The starting design is a 123-residue nanobody (VHH) directed at thiamine-phosphate synthase, where it sits across a patch of helices and loops. Everything said here about structures and binding comes from computational prediction, not from measurement.

Target sequence: MREKLNLSLYLVTDRTNVADEEKFLTKIEEAIKGGVTLVQLREKNISTKEYIDLAKKVKIICDQFDVPLLIDDRIDVCLASDCAGVHLGDEDMEIKDARRILGDDYIIGATAKSVDRAIQCEKEGADYLGVGAIYPTKTHVKTKITSVDTLRDINNSISIKTVAIGGLNEDNMDVLKSSGASGIAVVRALMNDDNPQEKAHRLLEKSKQILELR

Starting design: QLQLVESGGGLVQPGGSLRLSCEASGFTISDYSSGWYRQAPGKQRELVAFINRNGRLTYADSVKGRFTISRDNAKNTVYLQMNSLRPEDTAIYYCAKPGEILIGGRRYPDRYWGKGTPVTVSS

Computed backbone of the complex, before any changes:
């Protein structure tokens, strides 16, 4: 069941500065306890077997708090680890093909940087869109900057939810006011913080205030 | 008042079986994930088995093939069938679900725990 997806505070993981697996898992749990509502496991430089093994460990944490876990790109990893769905970027599998493979019970998120792309993603069966990067970010150095005006235009053109992503932190998200986004996604703001529980709480409360979330 | 009440623990010989029950009151168990944890003396509490809101099951590697979690929505109860019990399964078994905790006047996600039911596996 894909209904009632909570995008208020969406953690996208990054292992760059968290090499110890135990510390990585602990940060995710602490972030969830601080109010993360959705987690994406994002790995680019490990074997399929390693990715599945890590996904199973992260899923155990997420399930204990009823927080969905999505897998970046890899539908096969998602299926093998029983995760809730996937997030697909521009160079990943076409959304309509992913929907055919996964059926209606899995979450499919997609990246959209224009109104036309957003409309196409919705038509092909995406459940939500990630729109960004709002600010420059080191996490995905090749990404284009996407204005808040574009985010607003996307939200006015589709019925599925959006999440704003890219360089967001509690000090710079005021620009998202009246954007129509249903939440924010962060990577380094949580993964590089020494106290992810308290940081997630501050990010969640700011997101709710700025975006007028319930 | 929210409650999780575990029962079914006891003394059993190696190779034996027990069925634990976790009866929920004050909420509908199927609206939440829920599961079983255990804590042996001097050790940290560990996950044993879990059933999420969509009915997907998770088992610790140490119990796969021996333990089965199930849910009876009509009785508002989660079960743990424990077969082929071993001395290392000796622990207090706790039922838990997602919940909230109050820290400094703020609400945070956490796990809501029952009081536990002891299981001893010995000859």
């Amino acid at each position: 069941m894909r209904e009632k997806l909570n995008l208020s505070l969406y953690l996208v993981t990054d292992r760059t500065n968290v090499a110890d697996e135990e510390k990585f898992l602990t940060k995710i749990e602490e972030a969830i306890k601080g109010g993360v509502t959705l987690v994406q496991l994002r790995e680019k430089n490990i074997s399929t077997k390693e990715y599945i093994d890590l996904a199973k460990k992260v899923k155990i944490i997420c399930d204990q708090f009823d927080v969905p876990l999505l897998i970046d790109d890899r539908i096969d990893v998602c299926l093998a680890s029983d995760c809730a769905g996937v997030h697909l970027g521009d160079e990943d599998m076409e959304i309509k093909d992913a929907r055919r493979i996964l059926g209606d019970d899995y979450i499919i998120g997609a990246t959209a940087k224009s109104v036309d792309r957003a409309i196409q993603c919705e038509k092909e069966g995406a459940d939500y869109l990630g729109v960004g990067a709002i600010y420059p970010t080191k996490t995905h150095v090749k990404t284009k900057i996407t204005s808040v005006d574009t985010l607003r235009d996307i939200n006015n053109s589709i019925s599925i939810k959006t999440v704003a992503i890219g360089g967001l932190n509690e000090d710079n998200m005021d620009v998202l006011k009246s954007s129509g986004a249903s939440g924010i996604a962060v990577v380094r703001a949580l993964m590089n913080d020494d106290n992810p529980q308290e940081k997630a709480h501050r990010l969640l409360e700011k997101s709710k205030q700025i975006l007028e979330l319930r | 008042q929210l409650q999780l009440v575990e029962s079914g623990g006891g003394l059993v010989q190696p190779g034996g079986s027990l069925r634990l029950s976790c009866e929920a009151s004050g909420f509908t168990i199927s609206d939440y994930s829920s599961g079983w944890y255990r804590q042996a003396p001097g050790k940290q509490r560990e996950l044993v088995a879990f059933i999420n809101r969509n009915g997907r099951l998770t088992y610790a590697d140490s119990v796969k093939g021996r333990f089965t979690i199930s849910r009876d929505n009509a009785k508002n109860t989660v079960y743990l069938q424990m077969n082929s019990l071993r001395p290392e399964d000796t622990a207090i078994y706790y039922c838990a679900k997602p919940g909230e905790i109050l820290i400094g006047g703020r609400r945070y996600p956490d796990r809501y725990w029952g009081k536990g039911t002891p299981v001893t596996v010995s000859s």

Numbering runs sequentially along each chain, without an antibody scheme. The binder's S33 in CDR1 and framework Y37 hydrogen-bond to target D66 and Q64, respectively. CDR2 lies against target I60, D63, Q64, D66 and D82, while CDR3 reaches from target F65 past K33 to E198 and H201. Each step mutates the parent, meaning the best design so far.

## Step 1: Two CDR3 positions

What happens when R106G+P109R removes one arginine from CDR3 and adds another?

Prediction: The variant is inferior by the score, so the parent stays. In the parent, R106 forms a salt bridge with target E198 and rests on H201, while binder P109 lies against target K33 and G35. The variant has no reliable pose, and the effects of its mutations cannot be separated.

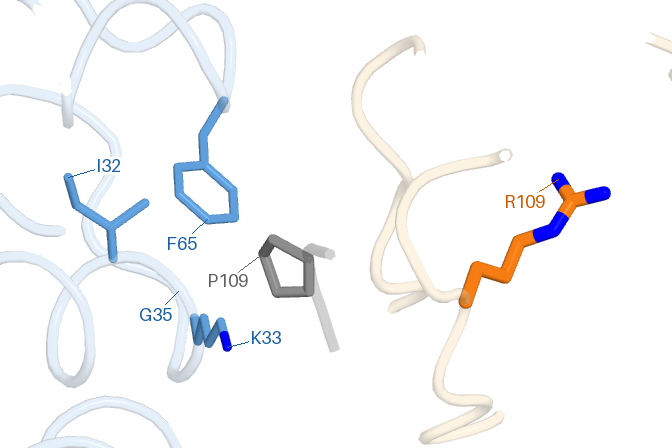
P109R overlaid on the parent's pose near target I32, K33, G35 and F65, with the old side chain gray, the new one orange and target residues blue. Only one of the repeated predictions is pictured each time, with dashes for its possible hydrogen bonds; the text goes by what most predictions agree on, which may be fewer bonds.

## Step 2: Position 111

How does R111L, trading a charge for a hydrophobic side chain in CDR3, fare?

Prediction: A much stronger binder is expected, and it becomes the parent. Arginine makes a salt bridge with target E29 and a hydrogen bond to Q64, but sits near the target's positive K33. Leucine retains only the packing against target F65. Relief from repulsion and a nonpolar partner for that ring probably outweigh the lost polar bonds.

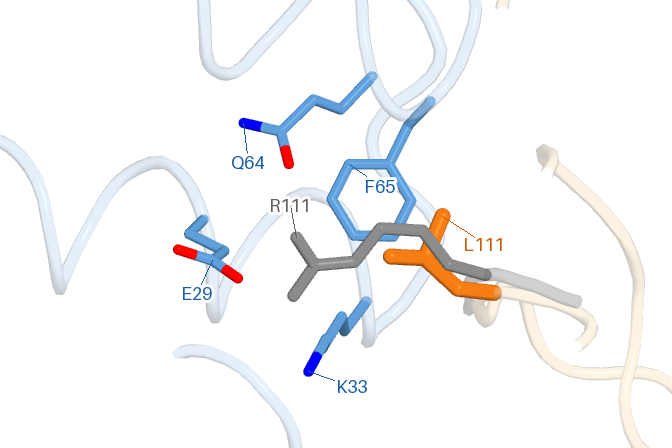
R111L beside target E29, K33, Q64 and F65.

## Step 3: Position 98

What does another CDR3 leucine, P98L, do?

Prediction: It is far inferior by the score. Either residue touches target F65 and D66, but the surroundings shift. Binder L47 gains contact with target Q64, and binder N52 gains hydrogen bonds to target D63 and D66. Meanwhile, binder R53 and L111 lose their packing against target D66 and F65, respectively. The compact proline may let these residues settle into place, and it is retained.

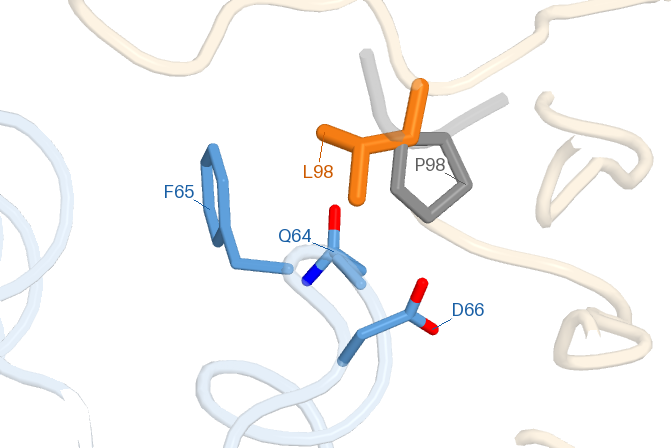
P98L with target Q64, F65 and D66.

## Step 4: Positions 98 and 110

Does the picture change with P98L+D110I?

Prediction: This pair is expected to bind much more weakly than the parent. Binder P98 rests against target F65 and D66, whereas binder D110 only grazes target K33 and F65. The variant cannot be placed with confidence. The result agrees with P98L alone and leaves the isoleucine's effect unknown.

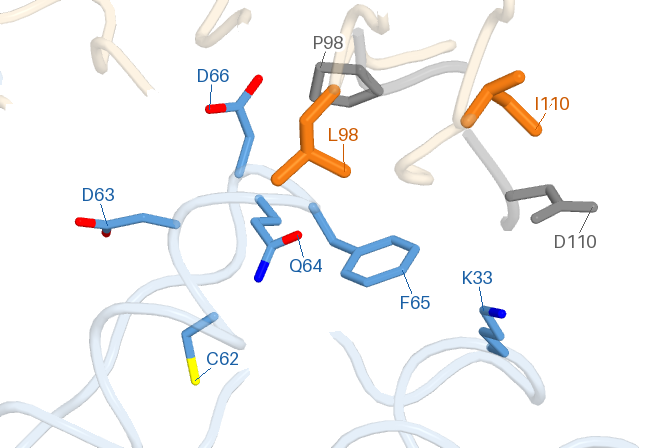
P98L+D110I overlaid on the parent's pose, with target K33 and C62 through D66.

## Step 5: Position 109

How does P109R behave without an accompanying mutation?

Prediction: It is superior by the score and joins R111L in the parent. Proline simply lies against target K33 and G35. Arginine hydrogen-bonds to the backbone of target I32 and V36, packs against I32, K33 and F65, and makes a backbone-to-backbone bond with K33. Its long side chain seems well suited to reaching backbone carbonyls. This casts suspicion on R106G in step 1, although that variant also still had R111.

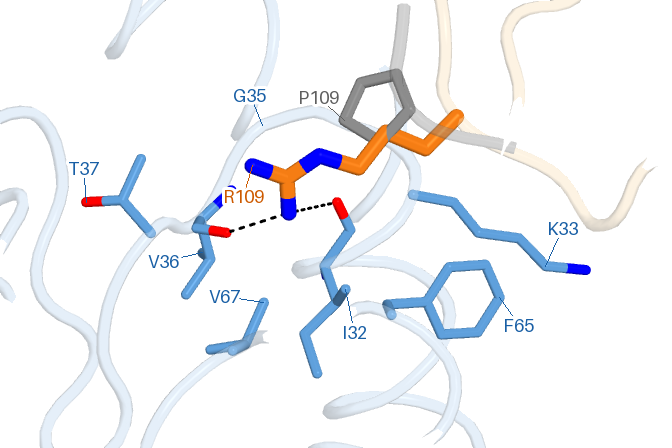
P109R among target I32, K33, G35, V36 and F65.

## Step 6: Position 108

What follows when Y108D replaces a CDR3 ring with a short acid?

Prediction: Binding is expected to be far weaker. Tyrosine lies against target Q197 and H201 and hydrogen-bonds to E198. Aspartate offers only a hydrogen bond to Q197, and a new contact between binder I103 and target K208 does not compensate. Lost ring packing and a negative charge near E198 are the likely costs.

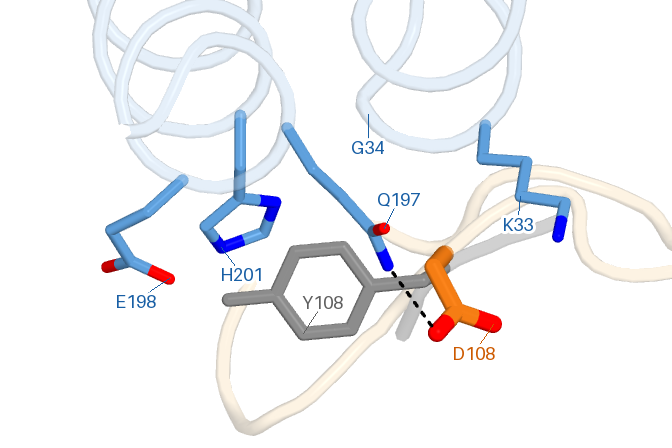
Y108D near target Q197, E198 and H201.

## Step 7: Positions 108 and 111

How does Y108V+L111W, shrinking one side chain and enlarging another, compare?

Prediction: By the score, it is far inferior. No dependable pose emerges once binder Y108, against target Q197, E198 and H201, and binder L111, against target F65, are both replaced. Valine cannot make tyrosine's hydrogen bond and tryptophan may be too bulky, but neither effect is isolated.

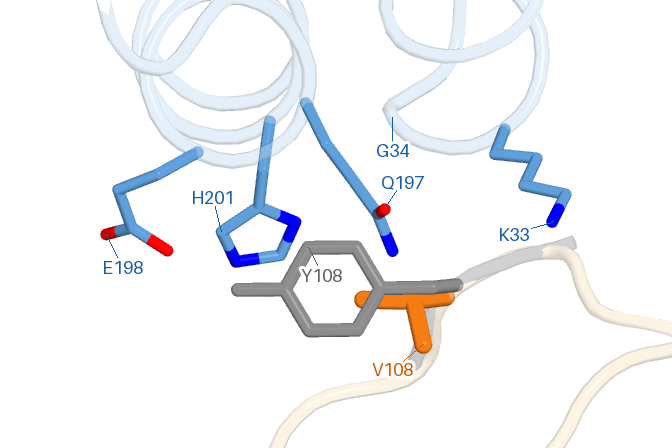
Y108V with target K33, G34, Q197, E198 and H201.

## Step 8: Position 33

What is the effect of S33E in CDR1?

Prediction: The variant is expected to be a much weaker binder. Serine hydrogen-bonds to the backbone of target D63 and holds target D66 through both its side chain and its backbone. With glutamate, the binder's placement is uncertain. A longer, negative side chain plausibly crowds this spot and repels both aspartates.

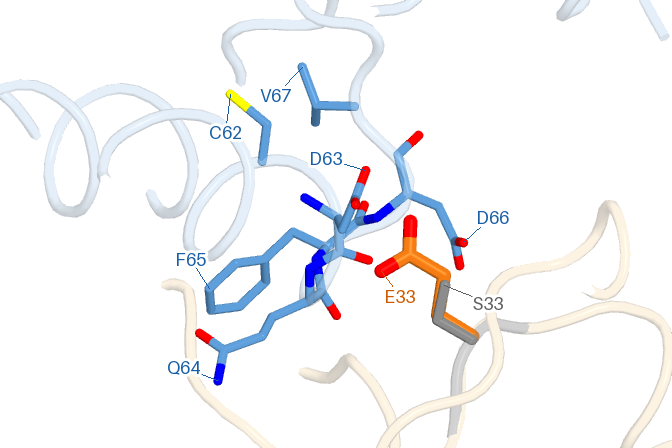
S33E overlaid on the parent's pose beside target C62 through V67.

## Step 9: Position 58

How does the design respond to T58D in CDR2?

Prediction: It is far inferior by the score. Binder T58 has no consistent target contact in this parent, and the variant has no trustworthy pose, so contacts do not explain the result. Repulsion from nearby target D63 is one possibility.

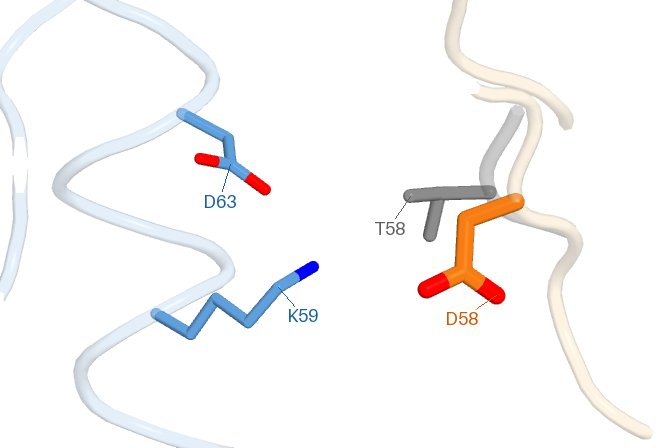
T58D overlaid on the parent's pose near target K59 and D63.

## Step 10: Position 50

What difference does the added hydroxyl of F50Y make in CDR2?

Prediction: A weaker binder is expected. Phenylalanine covers target D63 and Q64, whereas tyrosine keeps only D63, and binder L111 picks up contact with target Q64. The hydroxyl may nudge the ring out of its preferred position.

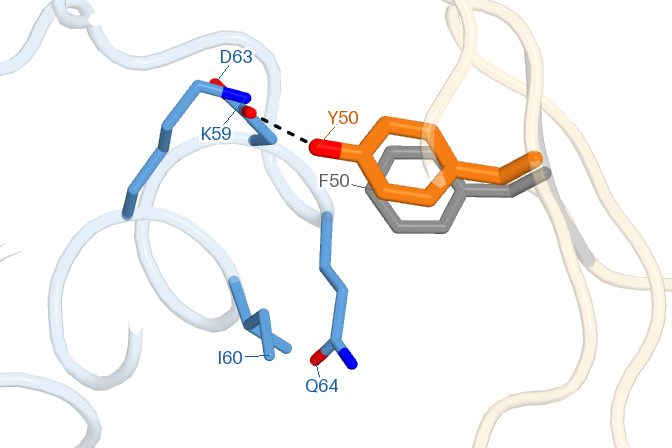
F50Y with target K59, I60, D63 and Q64.

## Step 11: Positions 33 and 50

What comes of S33Y+F50R, which puts a ring in CDR1 and a positive charge in CDR2?

Prediction: The pair is far inferior by the score. It removes the binder's serine hydroxyl beside target D63 and D66, along with the ring that covers target D63 and Q64. Arginine might seem a match for these acids, yet the variant settles into no clear pose.

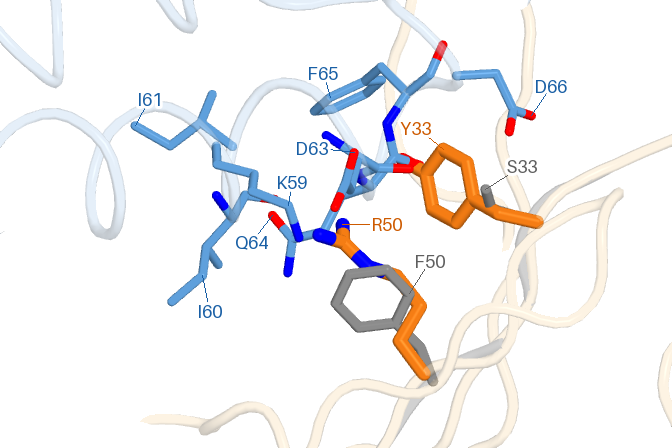
S33Y+F50R overlaid on the parent's pose near target I60, D63, Q64 and D66.

## Step 12: Positions 33 and 50 again

Does S33M+F50R, with a flexible methionine, behave differently?

Prediction: It too is expected to bind much more weakly than the parent. The same serine and ring are gone, and the pose is again unresolved. Methionine cannot stand in for a hydroxyl, but since both pairs share F50R, the loss cannot be assigned to binder position 33 alone.

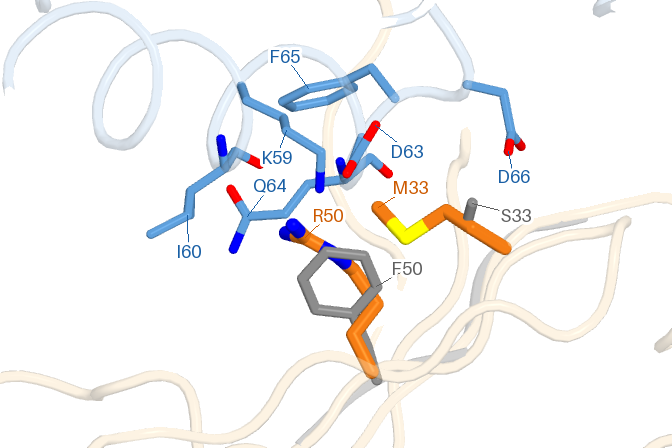
S33M+F50R overlaid on the parent's pose near target I60, D63, Q64 and D66.

## Step 13: Positions 32 and 108

What if two tyrosines become arginines, in Y32R+Y108R?

Prediction: By the score, the result is far inferior. Binder Y32 only brushes target D66, while binder Y108 engages target Q197, E198 and H201. Losing Y108 is the likelier cause, given step 6, but this double mutant has no reliable pose to confirm it.

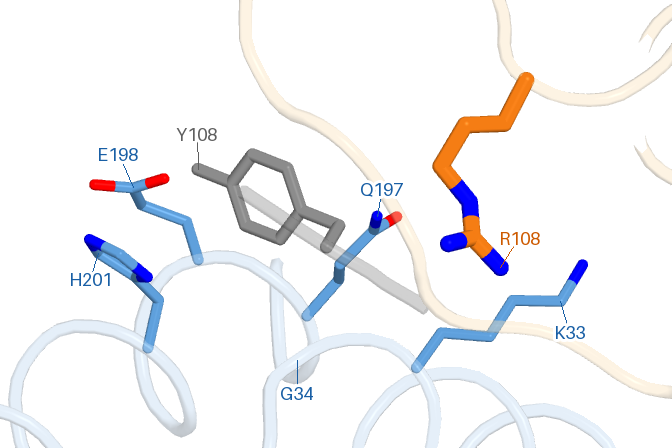
Y108R overlaid on the parent's pose near target Q197, E198 and H201.

## Step 14: An amide at position 50

How does the small, polar side chain of F50N fare?

Prediction: Much weaker binding is expected. Without the ring against target D63 and Q64, the binder cannot be positioned confidently. Tyrosine costs less than asparagine does, suggesting that a broad aromatic surface matters here even though the target's residues are polar.

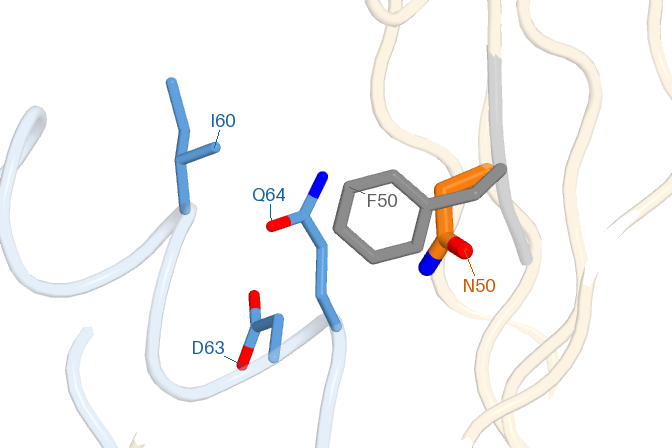
F50N overlaid on the parent's pose beside target I60, D63 and Q64.

## Step 15: Positions 98 and 109

Where does P98A+R109Y leave the design?

Prediction: It is far inferior by the score. Alanine preserves proline's contact with target F65. Tyrosine keeps the packing and backbone bond with target K33, but loses arginine's hydrogen bonds to target I32 and V36 and its packing against I32 and F65. Elsewhere, binder D110 gains packing against target K33, and binder F50 loses target D63. The missing hydrogen bonds probably matter, though alanine may also loosen the loop.

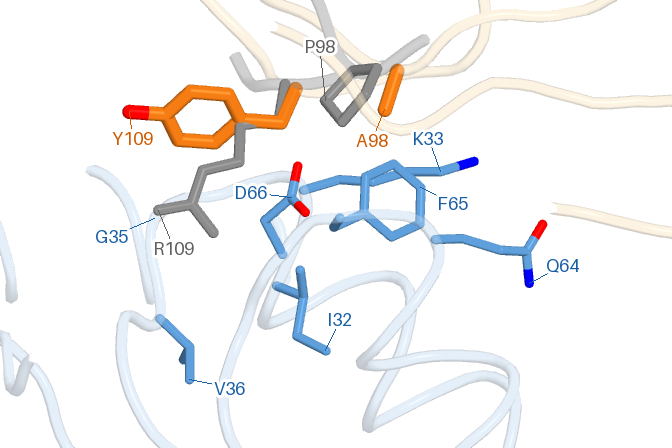
P98A+R109Y with target I32, K33, V36, F65 and D66.

## Step 16: Position 56

What does R56W, a large neutral ring in CDR2, bring?

Prediction: The variant is expected to be a far weaker binder. Binder R56 forms salt bridges with target E3 and D82, despite lying near the target's positive K59. Tryptophan yields no convincing pose. Unlike at binder position 111, the salt bridges here appear to be worth the nearby like charge.

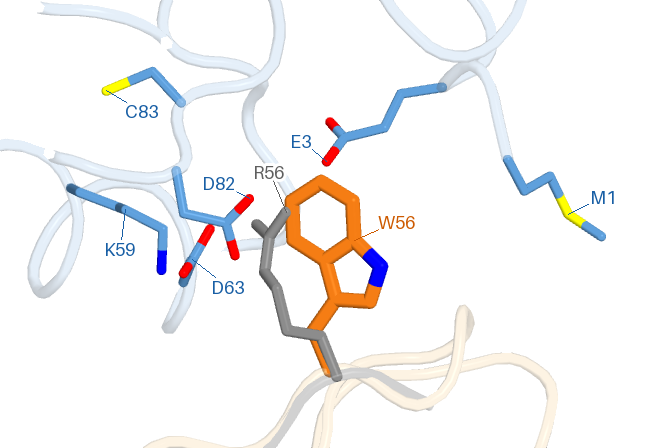
R56W overlaid on the parent's pose near target E3, K59, D63 and D82.

## Step 17: Positions 106 and 110

What happens when R106W+D110T removes two opposite charges from CDR3?

Prediction: The variant is inferior by the score, so the parent still carries just P109R+R111L. Tryptophan keeps contact with target H201 and adds E205, but gives up arginine's salt bridge with target E198. Threonine loses aspartate's salt bridge with target K33 and only skims F65. The added packing apparently does not make up for the lost charge pairs.

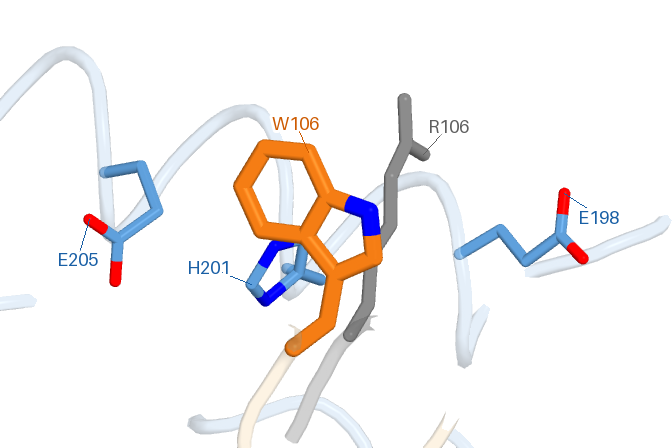
R106W beside target E198, H201 and E205.

## Step 18: Positions 54 and 106

What happens when N54R+R106K adds a positive charge to CDR2 and exchanges one in CDR3?

Prediction: A stronger binder is expected, and both mutations are kept. Asparagine hardly reaches target M1 and E3, whereas arginine lies against E3 and engages target D82 through a salt bridge and a hydrogen bond to its backbone. Lysine preserves the contacts with target E198 and H201. Binder N52 also gains a hydrogen bond and packing with target D63, and binder P98 gains contact with target D66. The new contacts point toward N54R, but neither mutation is tested alone.

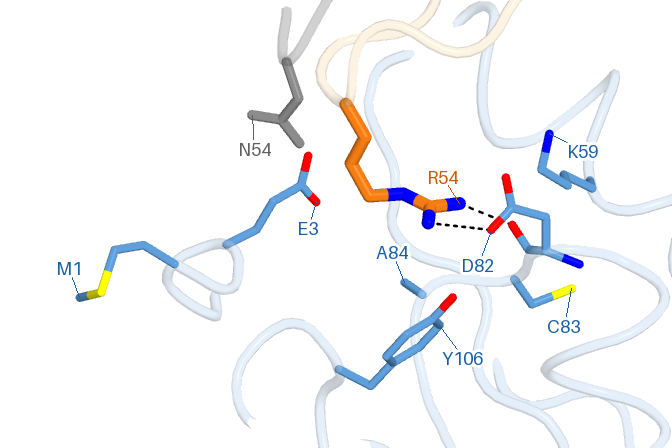
N54R among target M1, E3, K59, D82 and C83.

## The final design

The best design overall carries N54R+R106K+P109R+R111L. It is far superior to the start by the score, and its interface is predicted with confidence.

Final sequence: QLQLVESGGGLVQPGGSLRLSCEASGFTISDYSSGWYRQAPGKQRELVAFINRRGRLTYADSVKGRFTISRDNAKNTVYLQMNSLRPEDTAIYYCAKPGEILIGGKRYRDLYWGKGTPVTVSS

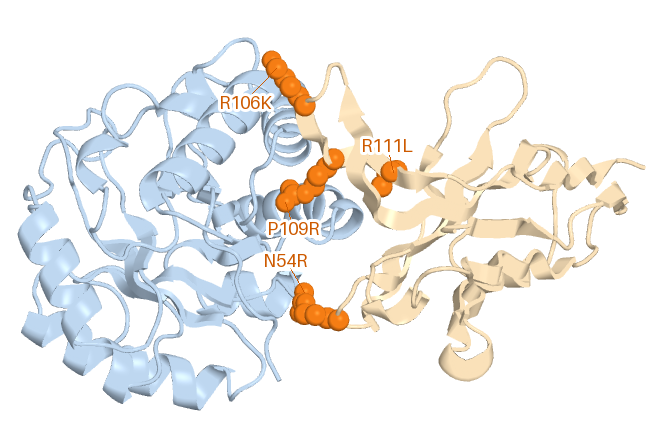
The whole final complex, with the target pale blue, the binder pale orange and the side chains that differ from the start as orange spheres.

## What this target wants

Along target D63 to D66, the predictions favor close-fitting, uncharged binder residues: a small hydrogen-bonding serine at 33, phenylalanine at 50, proline at 98 and leucine at 111, the last two against target F65. Beside them, they favor arginine at binder 109 to reach the backbone of target I32 and V36.

On the acidic flanks, the predictions favor positive side chains. Arginines at binder 54 and 56 face target D82 and E3, and lysine or arginine at binder 106 pairs with target E198. Binder 108 does best with tyrosine, which both hydrogen-bonds to target E198 and covers Q197 and H201.

The predictions argue against acids at binder 33, 58 or 108, against losing the rings at 50 or 108, and against leucine at 98 or tryptophan at 56. They also disfavor arginine at binder 111, close to target K33, so a salt bridge is best judged together with its surroundings.